# Swapping side chains on a minibinder for YfcL

The target is the YfcL protein from Catenovulum, possibly just one domain of it: MQQAQEFLDEIENKLDALVANADEDTLFTSGYLRGHIMLAAGYLENDNKMTIDNIISATNDSLEKAIAAGELSDEDQVLVKSLWASLL

The starting design is a minibinder of 69 residues: MPSFQIIVRPLANIKGTYFVIAREIESKLIVATLKYDAETGEFYVLYYDVDDEELEEIESEVREIIAKL

Predicted structure:
């Protein structure tokens, strides 16, 4: 629990630093990714299953479902996935 | 003076649905992310770090922005 919260805090710090000087595409991709991470973490916390591995797995699943539903252009998919990889 | 910058982007292949990012102007931080379905008028909140009154203000502004598209 504490290690997972520290993982999230560090992700939030990295995203906060990124958006301070971001253009609109970077704001969108970071906000999109942040939303999925925090939603997944919230569900895991409610179920007492919040671990680093579960956050990563649930975020990947959430992004894949959203992409399969057609939420992102091909370009935005690449940007979101690249940003997510950079945070791990 | 507006407190939030609202960024609205249509989802690429889902008609009438929008992704919304609220950025607090003073801090420049993203403080809310939402999806909005213009057909039903419903929001789905992914994340917020503002109080409920501020979230309602953000939602109200989003409705106005999208109504003018």
């Amino acid at each position: 629990m504490q290690q997972a919260q520290e993982f999230l805090d560090e992700i939030e710090n990295k995203l906060d630093a990124l958006v301070a000087n971001a253009d609109e595409d970077t704001l969108f991709t970071s906000g999109y990714l942040r939303g999925h991470i925090m939603l997944a973490a919230g569900y895991l916390e409610n179920d007492n299953k919040m671990t680093i591995d579960n956050i990563i797995s649930a975020t990947n699943d959430s992004l894949e479902k959203a992409i399969a539903a057609g939420e992102l252009s091909d370009e935005d998919q690449v940007l979101v996935k690249s940003l997510w990889a950079s945070l791990l | 003076m507006p407190s939030f910058q609202i960024i609205v982007r249509p989802l690429a292949n889902i008609k009438g649905t929008y992704f919304v990012i609220a950025r607090e102007i003073e801090s420049k931080l993203i403080v809310a992310t939402l999806k909005y379905d213009a057909e039903t008028g419903e929001f789905y909140v992914l994340y917020y770090d503002v109080d409920d009154e501020e979230l309602e203000e953000i939602e109200s502004e989003v409705r106005e922005i999208i109504a003018k598209l």

The site on the target is mostly helical. One stretch runs from Asp16 to Tyr43 and mixes greasy side chains, such as Leu27, Phe28 and Leu39, with charged ones and glycines. A second patch lies around the loop formed by Gly70, Glu71 and Leu72. The binder faces this surface with four strands and the loops between them.

Every structure and every effect on binding described here is computed, and none has been measured. Each step makes one or more swaps in the parent sequence, meaning the best design up to that point.

## 1. What do Arg9Tyr, Phe19Ser and Tyr44Asn do together?

The variant underperforms the starting design in silico. On the binder's first strand, Arg9 forms salt bridges with target Asp25 and Asp76, whereas tyrosine keeps only the packing against Phe28. On the second strand, Phe19 covers target Phe28, Gly31 and Tyr32, a patch that the small serine hardly reaches. On the fourth, Asn44 lets go of target Leu39.

Binder Ile30 and Lys35 pick up some packing, but charge pairing and hydrophobic cover are lost together, and either could explain the drop. The swaps are discarded.

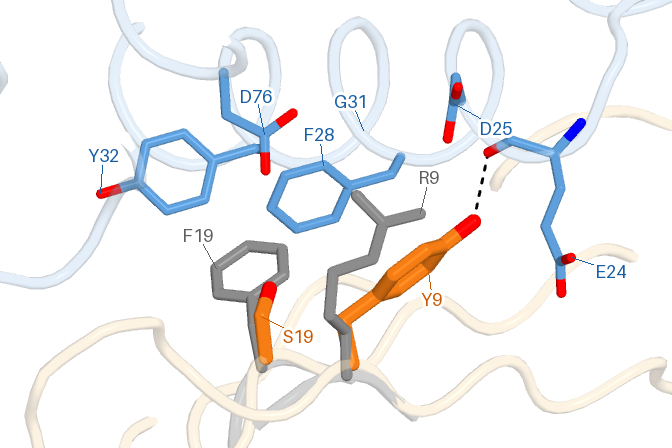
Arg9Tyr and Phe19Ser near target Asp25, Phe28, Tyr32 and Asp76, with old side chains in gray, new ones in orange and target residues in blue. Throughout, dashed lines are the polar contacts of just the one model drawn; the description keeps to bonds found in a majority of the models.

## 2. How does the binder take Ile7Leu, Arg23Lys and Leu46Phe?

This trio outperforms the parent sequence in silico and is carried forward. On the first strand, Ile7 touches only target Leu27, while leucine also reaches Glu24 and Phe28. On the fourth, Phe46 keeps leucine's contacts with target Gly35 and His36 and adds Leu39. Lys23, on the second strand, hydrogen bonds to the backbone of target Val19 and Ala20 just as arginine does.

Binder Ile21 and Ile30 also settle against target Leu27. Broader hydrophobic packing is a plausible reason for the gain, though no single swap can claim it.

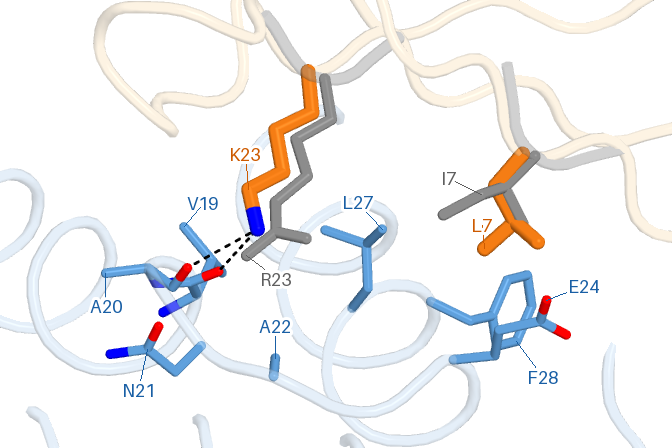
Arg23Lys and Ile7Leu beside target Val19, Ala20, Glu24, Leu27 and Phe28.

## 3. What comes of Ala12Arg, Lys28Ser and Tyr47Phe?

In silico, the combination underperforms, so the parent sequence stays. Arg12 makes the same loop contacts as alanine, including a backbone hydrogen bond to target Glu71. In another binder loop, serine only grazes target Ala20, which Lys28 rests against. On the fourth strand, Phe47 still lies on target Arg34 and Met38 but lacks the hydroxyl for tyrosine's hydrogen bond to Arg34.

Binder Lys23 also loses its bond to target Ala20, and Ile14 leaves Gly70. The cost may be spread over several places.

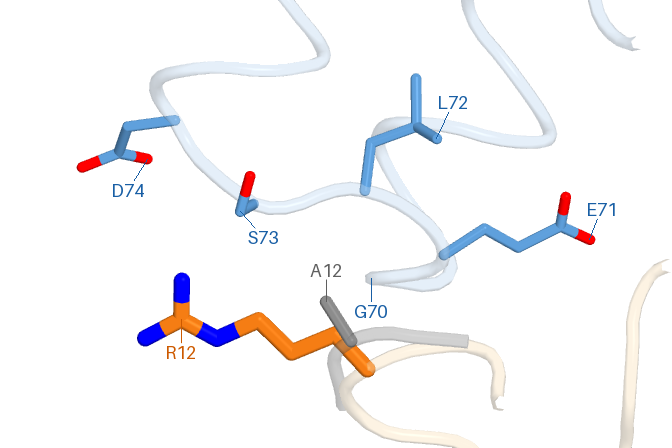
Ala12Arg next to target Gly70, Glu71, Leu72 and Ser73.

## 4. What happens with Phe19Trp?

Tryptophan underperforms phenylalanine in silico and is not kept. It still meets target Phe28 and Tyr32 but loses Gly31. A glycine leaves a shallow hollow on a helix, and the larger ring may be unable to settle into it. A new hydrogen bond from binder Tyr44 to target Tyr43 does not make up the difference.

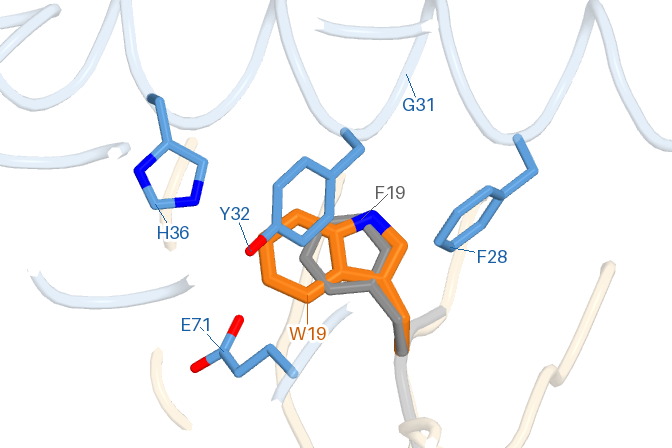
Phe19Trp with target Phe28, Gly31 and Tyr32.

## 5. How does the loop respond to Ala12Pro?

The proline variant underperforms in silico and is set aside. Binder Ala12 makes a backbone-to-backbone hydrogen bond with target Glu71 and touches Leu72 and Ser73. Proline sits against Glu71 and Leu72, but the bond and the Ser73 contact vanish, and binder Ile14 slips off Glu71. Proline has no backbone NH to donate, which probably contributes to the loss.

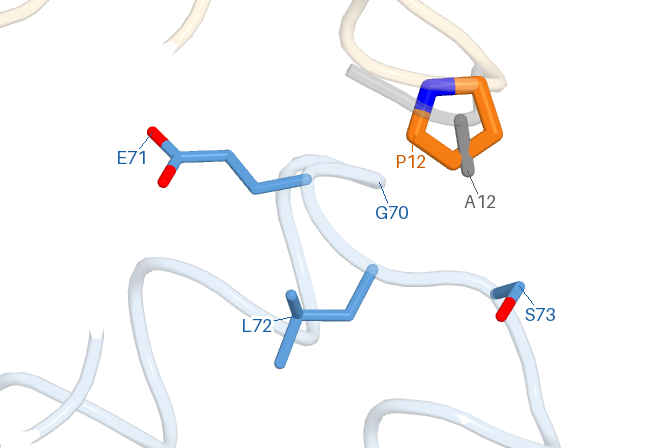
Ala12Pro against target Glu71, Leu72 and Ser73.

## 6. And what about Ala12Ile?

It underperforms the parent sequence by a wide margin in silico, and alanine stays. The contacts do little to explain this. Isoleucine keeps the backbone bond to target Glu71 and the packing on Leu72 and Ser73, and even adds packing on Glu71, while binder Ile14 loses Gly70. A bulky, branched residue may strain the loop, so preserving the hydrogen bond appears not to be enough.

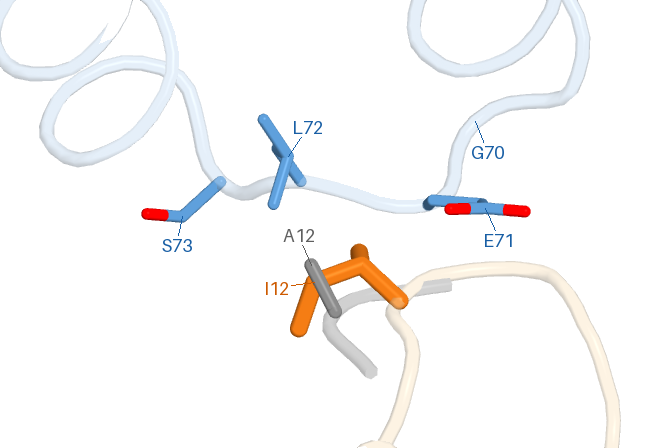
Ala12Ile beside target Gly70, Glu71, Leu72 and Ser73.

## 7. Where do Leu7Ile, Tyr44Phe and Glu59Lys lead?

The result is roughly level with the parent sequence in silico, and none of the swaps is adopted. Going back to Ile7 gives up target Glu24 and Phe28, leaving only Leu27. Phe44 touches target Leu39 as tyrosine does. Position 59, on the binder's helix, has no lasting contact with the target in either form. A tie like this could mean that every swap is neutral or that their effects cancel.

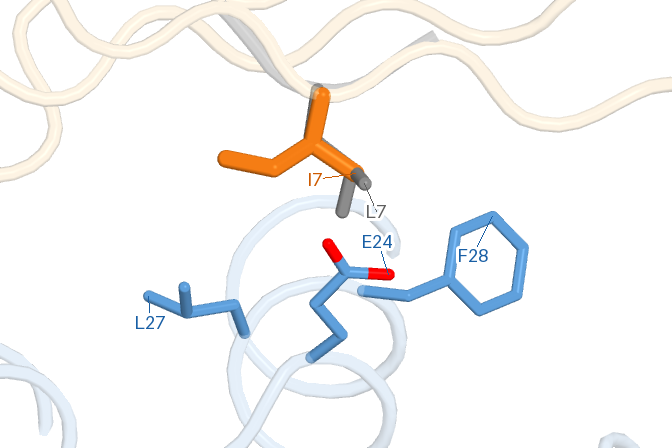
Leu7Ile near target Glu24, Leu27 and Phe28.

## 8. What is the effect of Arg9Gln, Leu11Tyr and Lys28Phe?

Together they underperform badly in silico and are dropped. Gln9 keeps target Phe28 and hydrogen bonds to Asp76, but a neutral side chain cannot replace arginine's salt bridges. In the binder's loops, Tyr11 leans on target Glu71 as leucine does, while Phe28 scarcely reaches target Ala20.

Other polar links fail too. Binder Lys35 loses its salt bridge to target Glu71, and binder Asn13 and Lys23 lose hydrogen bonds to the backbone of Gly70 and Ala20, respectively. This widespread loosening probably accounts for the size of the fall.

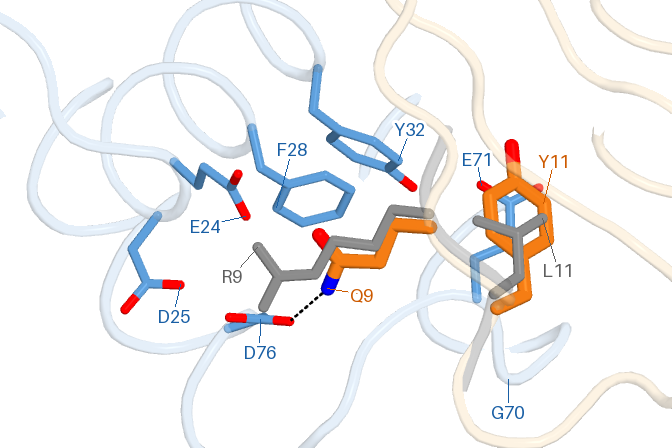
Arg9Gln and Leu11Tyr with target Asp25, Phe28, Glu71 and Asp76.

## 9. Does Ile30Val change anything?

The two designs perform about equally in silico, so isoleucine remains. Valine is one carbon shorter, and from this binder loop it still reaches target Val19 but no longer Leu27. That contact seems dispensable, perhaps because binder Leu7, Ile21 and Lys23 already surround Leu27.

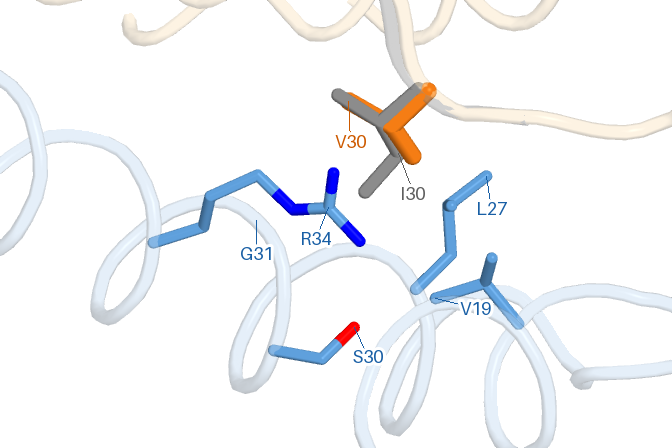
Ile30Val near target Val19 and Leu27.

## 10. What does Tyr44Phe do alone?

By itself it outperforms the parent sequence in silico, and Phe44 is carried forward. Both rings lie against target Leu39, so the contacts offer no direct explanation. Removing the hydroxyl may suit this greasy spot, since a polar group is costly to bury without a partner. The result also suggests that the other swaps in step 7 masked a benefit.

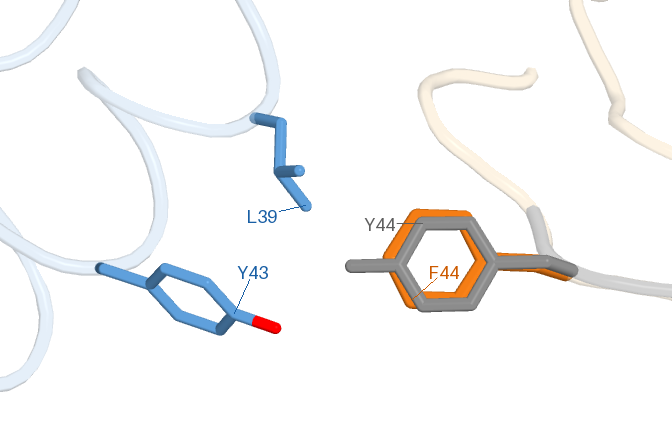
Tyr44Phe alongside target Leu39 and Tyr43.

## 11. How does Lys28Gly fare?

Glycine underperforms lysine in silico and is rejected. The binder's Lys28 rests on target Ala20, while glycine barely brushes Ala20 and Val19. Serine and phenylalanine gave up the same contact in steps 3 and 8, so size alone is unlikely to be the issue. Lysine's long, flexible chain may simply be the shape that can lie along this surface.

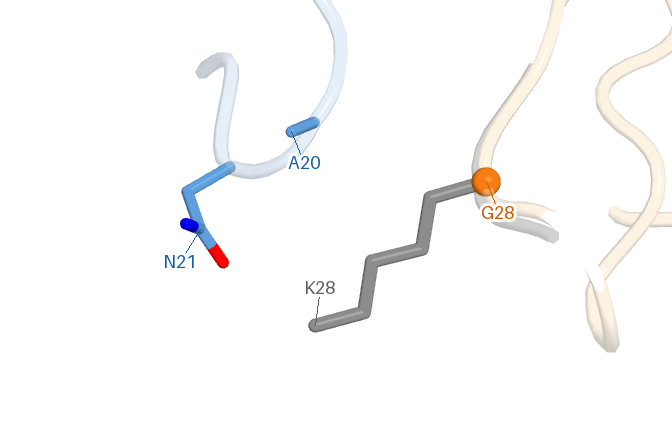
Lys28Gly beside target Ala20 and Asn21.

## 12. What follows from Ile30Leu, Phe46Glu and Tyr47Gln?

This set underperforms in silico, leaving the parent sequence in place. Leu30 keeps target Val19 and trades Leu27 for Arg34, where it adds a hydrogen bond involving the backbone. Glu46 holds on to target Gly35 but loses His36 and Leu39. Gln47 stays against target Arg34 and Met38 without tyrosine's hydrogen bond, and binder Lys23 comes off Leu27.

Replacing neighboring rings with polar chains probably uncovers the target's hydrophobic surface, although the swaps cannot be judged separately.

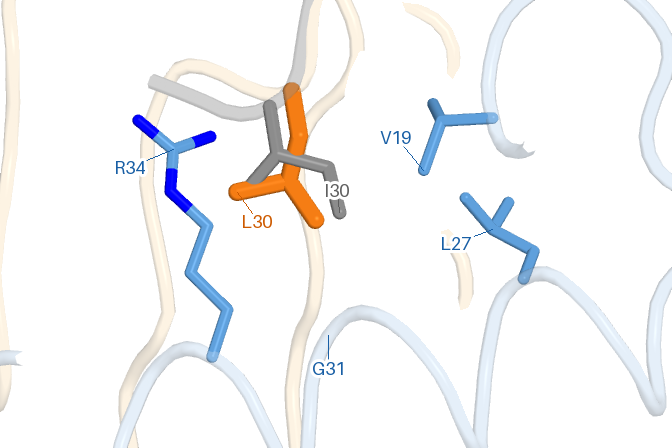
Ile30Leu with target Val19, Leu27 and Arg34.

## 13. How do Ile14Lys, Ile21Val and Leu29Val play out?

The variant outperforms in silico and becomes the parent sequence. In the binder's loop, Ile14 lies against target Ala69, Gly70 and Glu71, whereas lysine makes no stable contact. Binder Asn13 takes over there, packing on Ala69 and Glu71 and shifting a hydrogen bond from the backbone of Gly70 to that of Ala69. Binder Ala12 lets go of target Leu72 and Ser73.

On the second strand, Val21 keeps target Leu27 and Gly31 but loses Phe28. Val29, in a loop, touches target Asp16 as leucine does. The swapped residues touch less of the target, so the gain may come from the repositioned loop, but the responsible swap is unknown.

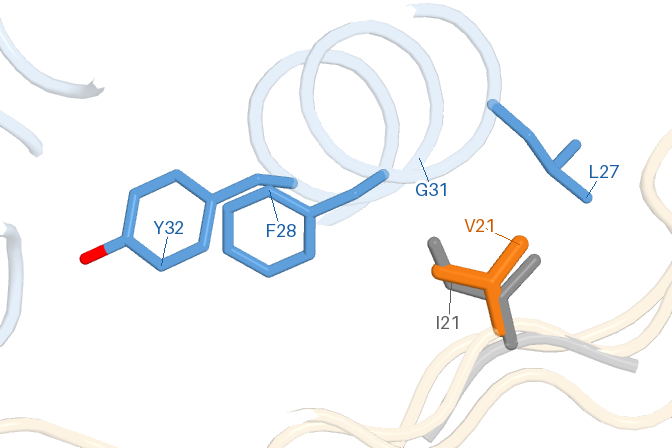
Ile21Val near target Leu27, Phe28 and Gly31.

## 14. What does Gln5Met bring?

Performance in silico is essentially unchanged, and glutamine stays. From the binder's first strand, Gln5 only skims target Leu27, while methionine packs against it. As in step 9, one contact more or less with this well-covered leucine seems to matter little.

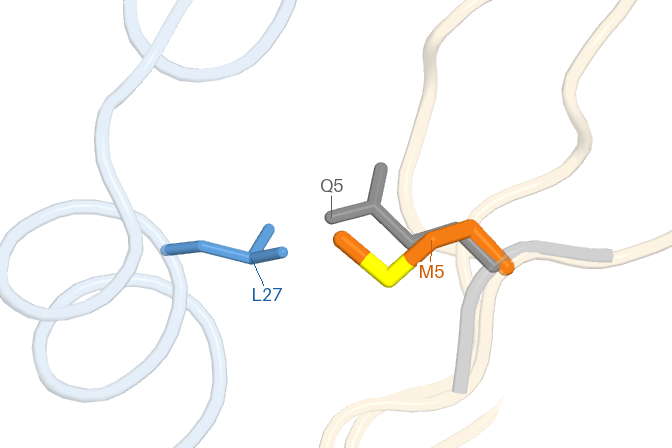
Gln5Met next to target Leu27.

## 15. What is the verdict on Lys35Val?

Valine underperforms steeply in silico and is discarded. Lys35 extends from the binder's third strand to form a salt bridge with target Glu71. Valine is short and uncharged, and makes no lasting contact with the target. With no other swap involved, this is good evidence that the charge pair matters to predicted binding.

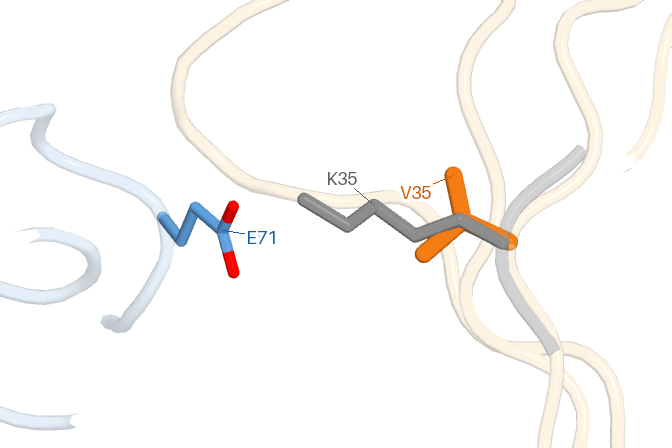
Lys35Val with target Glu71.

## 16. How do Ala12Pro, Lys28Gly and Ile65Val combine?

They underperform heavily in silico, and none is retained. Pro12 again exchanges the backbone bond to target Glu71 for packing on Glu71 and Leu72, and binder Asn13 loses its hold on target Ala69 and Glu71. Gly28 again falls away from target Ala20. Position 65, in the binder's helix, stays clear of the target. The proline and glycine swaps each hurt alone, so their costs probably add up.

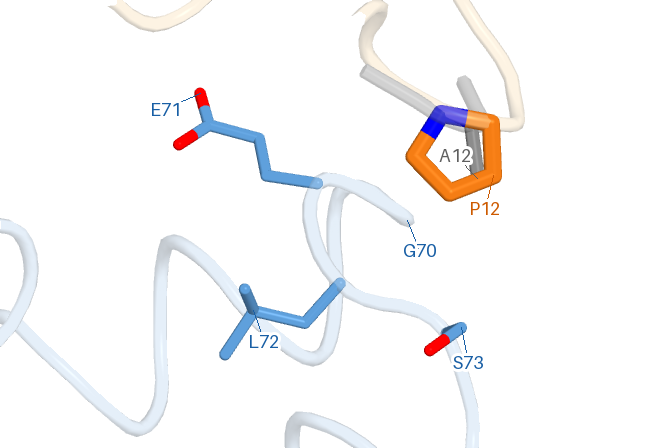
Ala12Pro beside target Gly70, Glu71 and Leu72.

## 17. What results from Lys28Gly, Val29Leu and Thr33Ala?

The parent sequence holds, as this variant underperforms it in silico. Gly28 gives up most of the contact with target Ala20, and binder Lys23 stops packing there too. Leu29 meets target Asp16 just as valine does. On the third strand, Thr33 sits against target Gly31, which alanine hardly reaches, and binder Phe19 also loses Gly31. The glycine swap may be enough to explain the drop, though exposing target Gly31 could contribute.

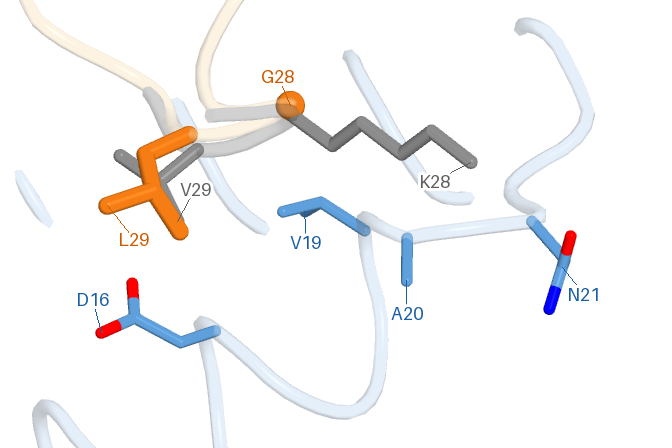
Lys28Gly and Val29Leu near target Asp16, Val19 and Ala20.

## What this target wants from a binder

The best design overall comes from step 13. It carries Ile7Leu, Ile14Lys, Ile21Val, Arg23Lys, Leu29Val, Tyr44Phe and Leu46Phe, far outperforms the starting design in silico, and has a confidently predicted interface.

Its sequence is: MPSFQILVRPLANKKGTYFVVAKEIESKVIVATLKYDAETGEFFVFYYDVDDEELEEIESEVREIIAKL

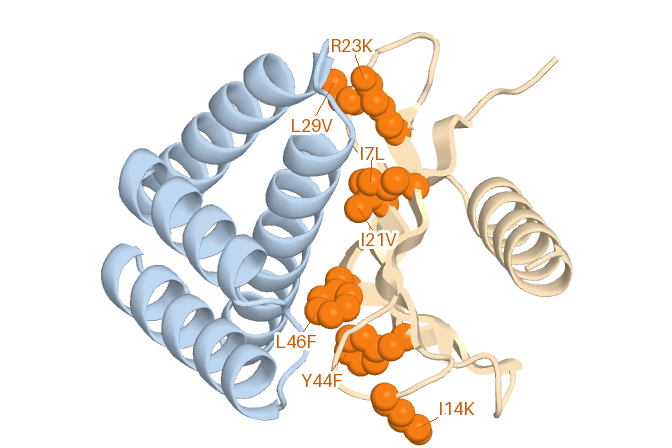
The final complex, with the target in pale blue, the binder in pale orange and side chains that differ from the start as orange spheres.

The predictions favor a well-fitted hydrophobic center. Binder Leu7, Phe19 and Val21, helped by Thr33, cover the patch around target Leu27, Phe28, Gly31 and Tyr32. Binder Phe44 and Phe46 meet target Leu39, while Tyr47 lies over Met38 and hydrogen bonds to Arg34. Either isoleucine or valine serves at binder position 30.

Around that center, they favor long, positively charged side chains on the binder: Lys35 for target Glu71, Arg9 for Asp25, Lys23 for the backbone of Val19 and Ala20, and Lys28 for packing on Ala20. The evidence is most direct for Lys35 and Lys28, which were each swapped alone. Against the target's Gly70 and Glu71 loop, they favor a small Ala12 with its backbone free to hydrogen bond, next to a polar Asn13.

The things to avoid, by these predictions, are proline or bulk at binder position 12, tryptophan at 19, glycine at 28 and loss of the lysine at 35. Trading the aromatic rings for polar side chains or removing the charge at 9 also looks risky, though those changes were only tried in combination.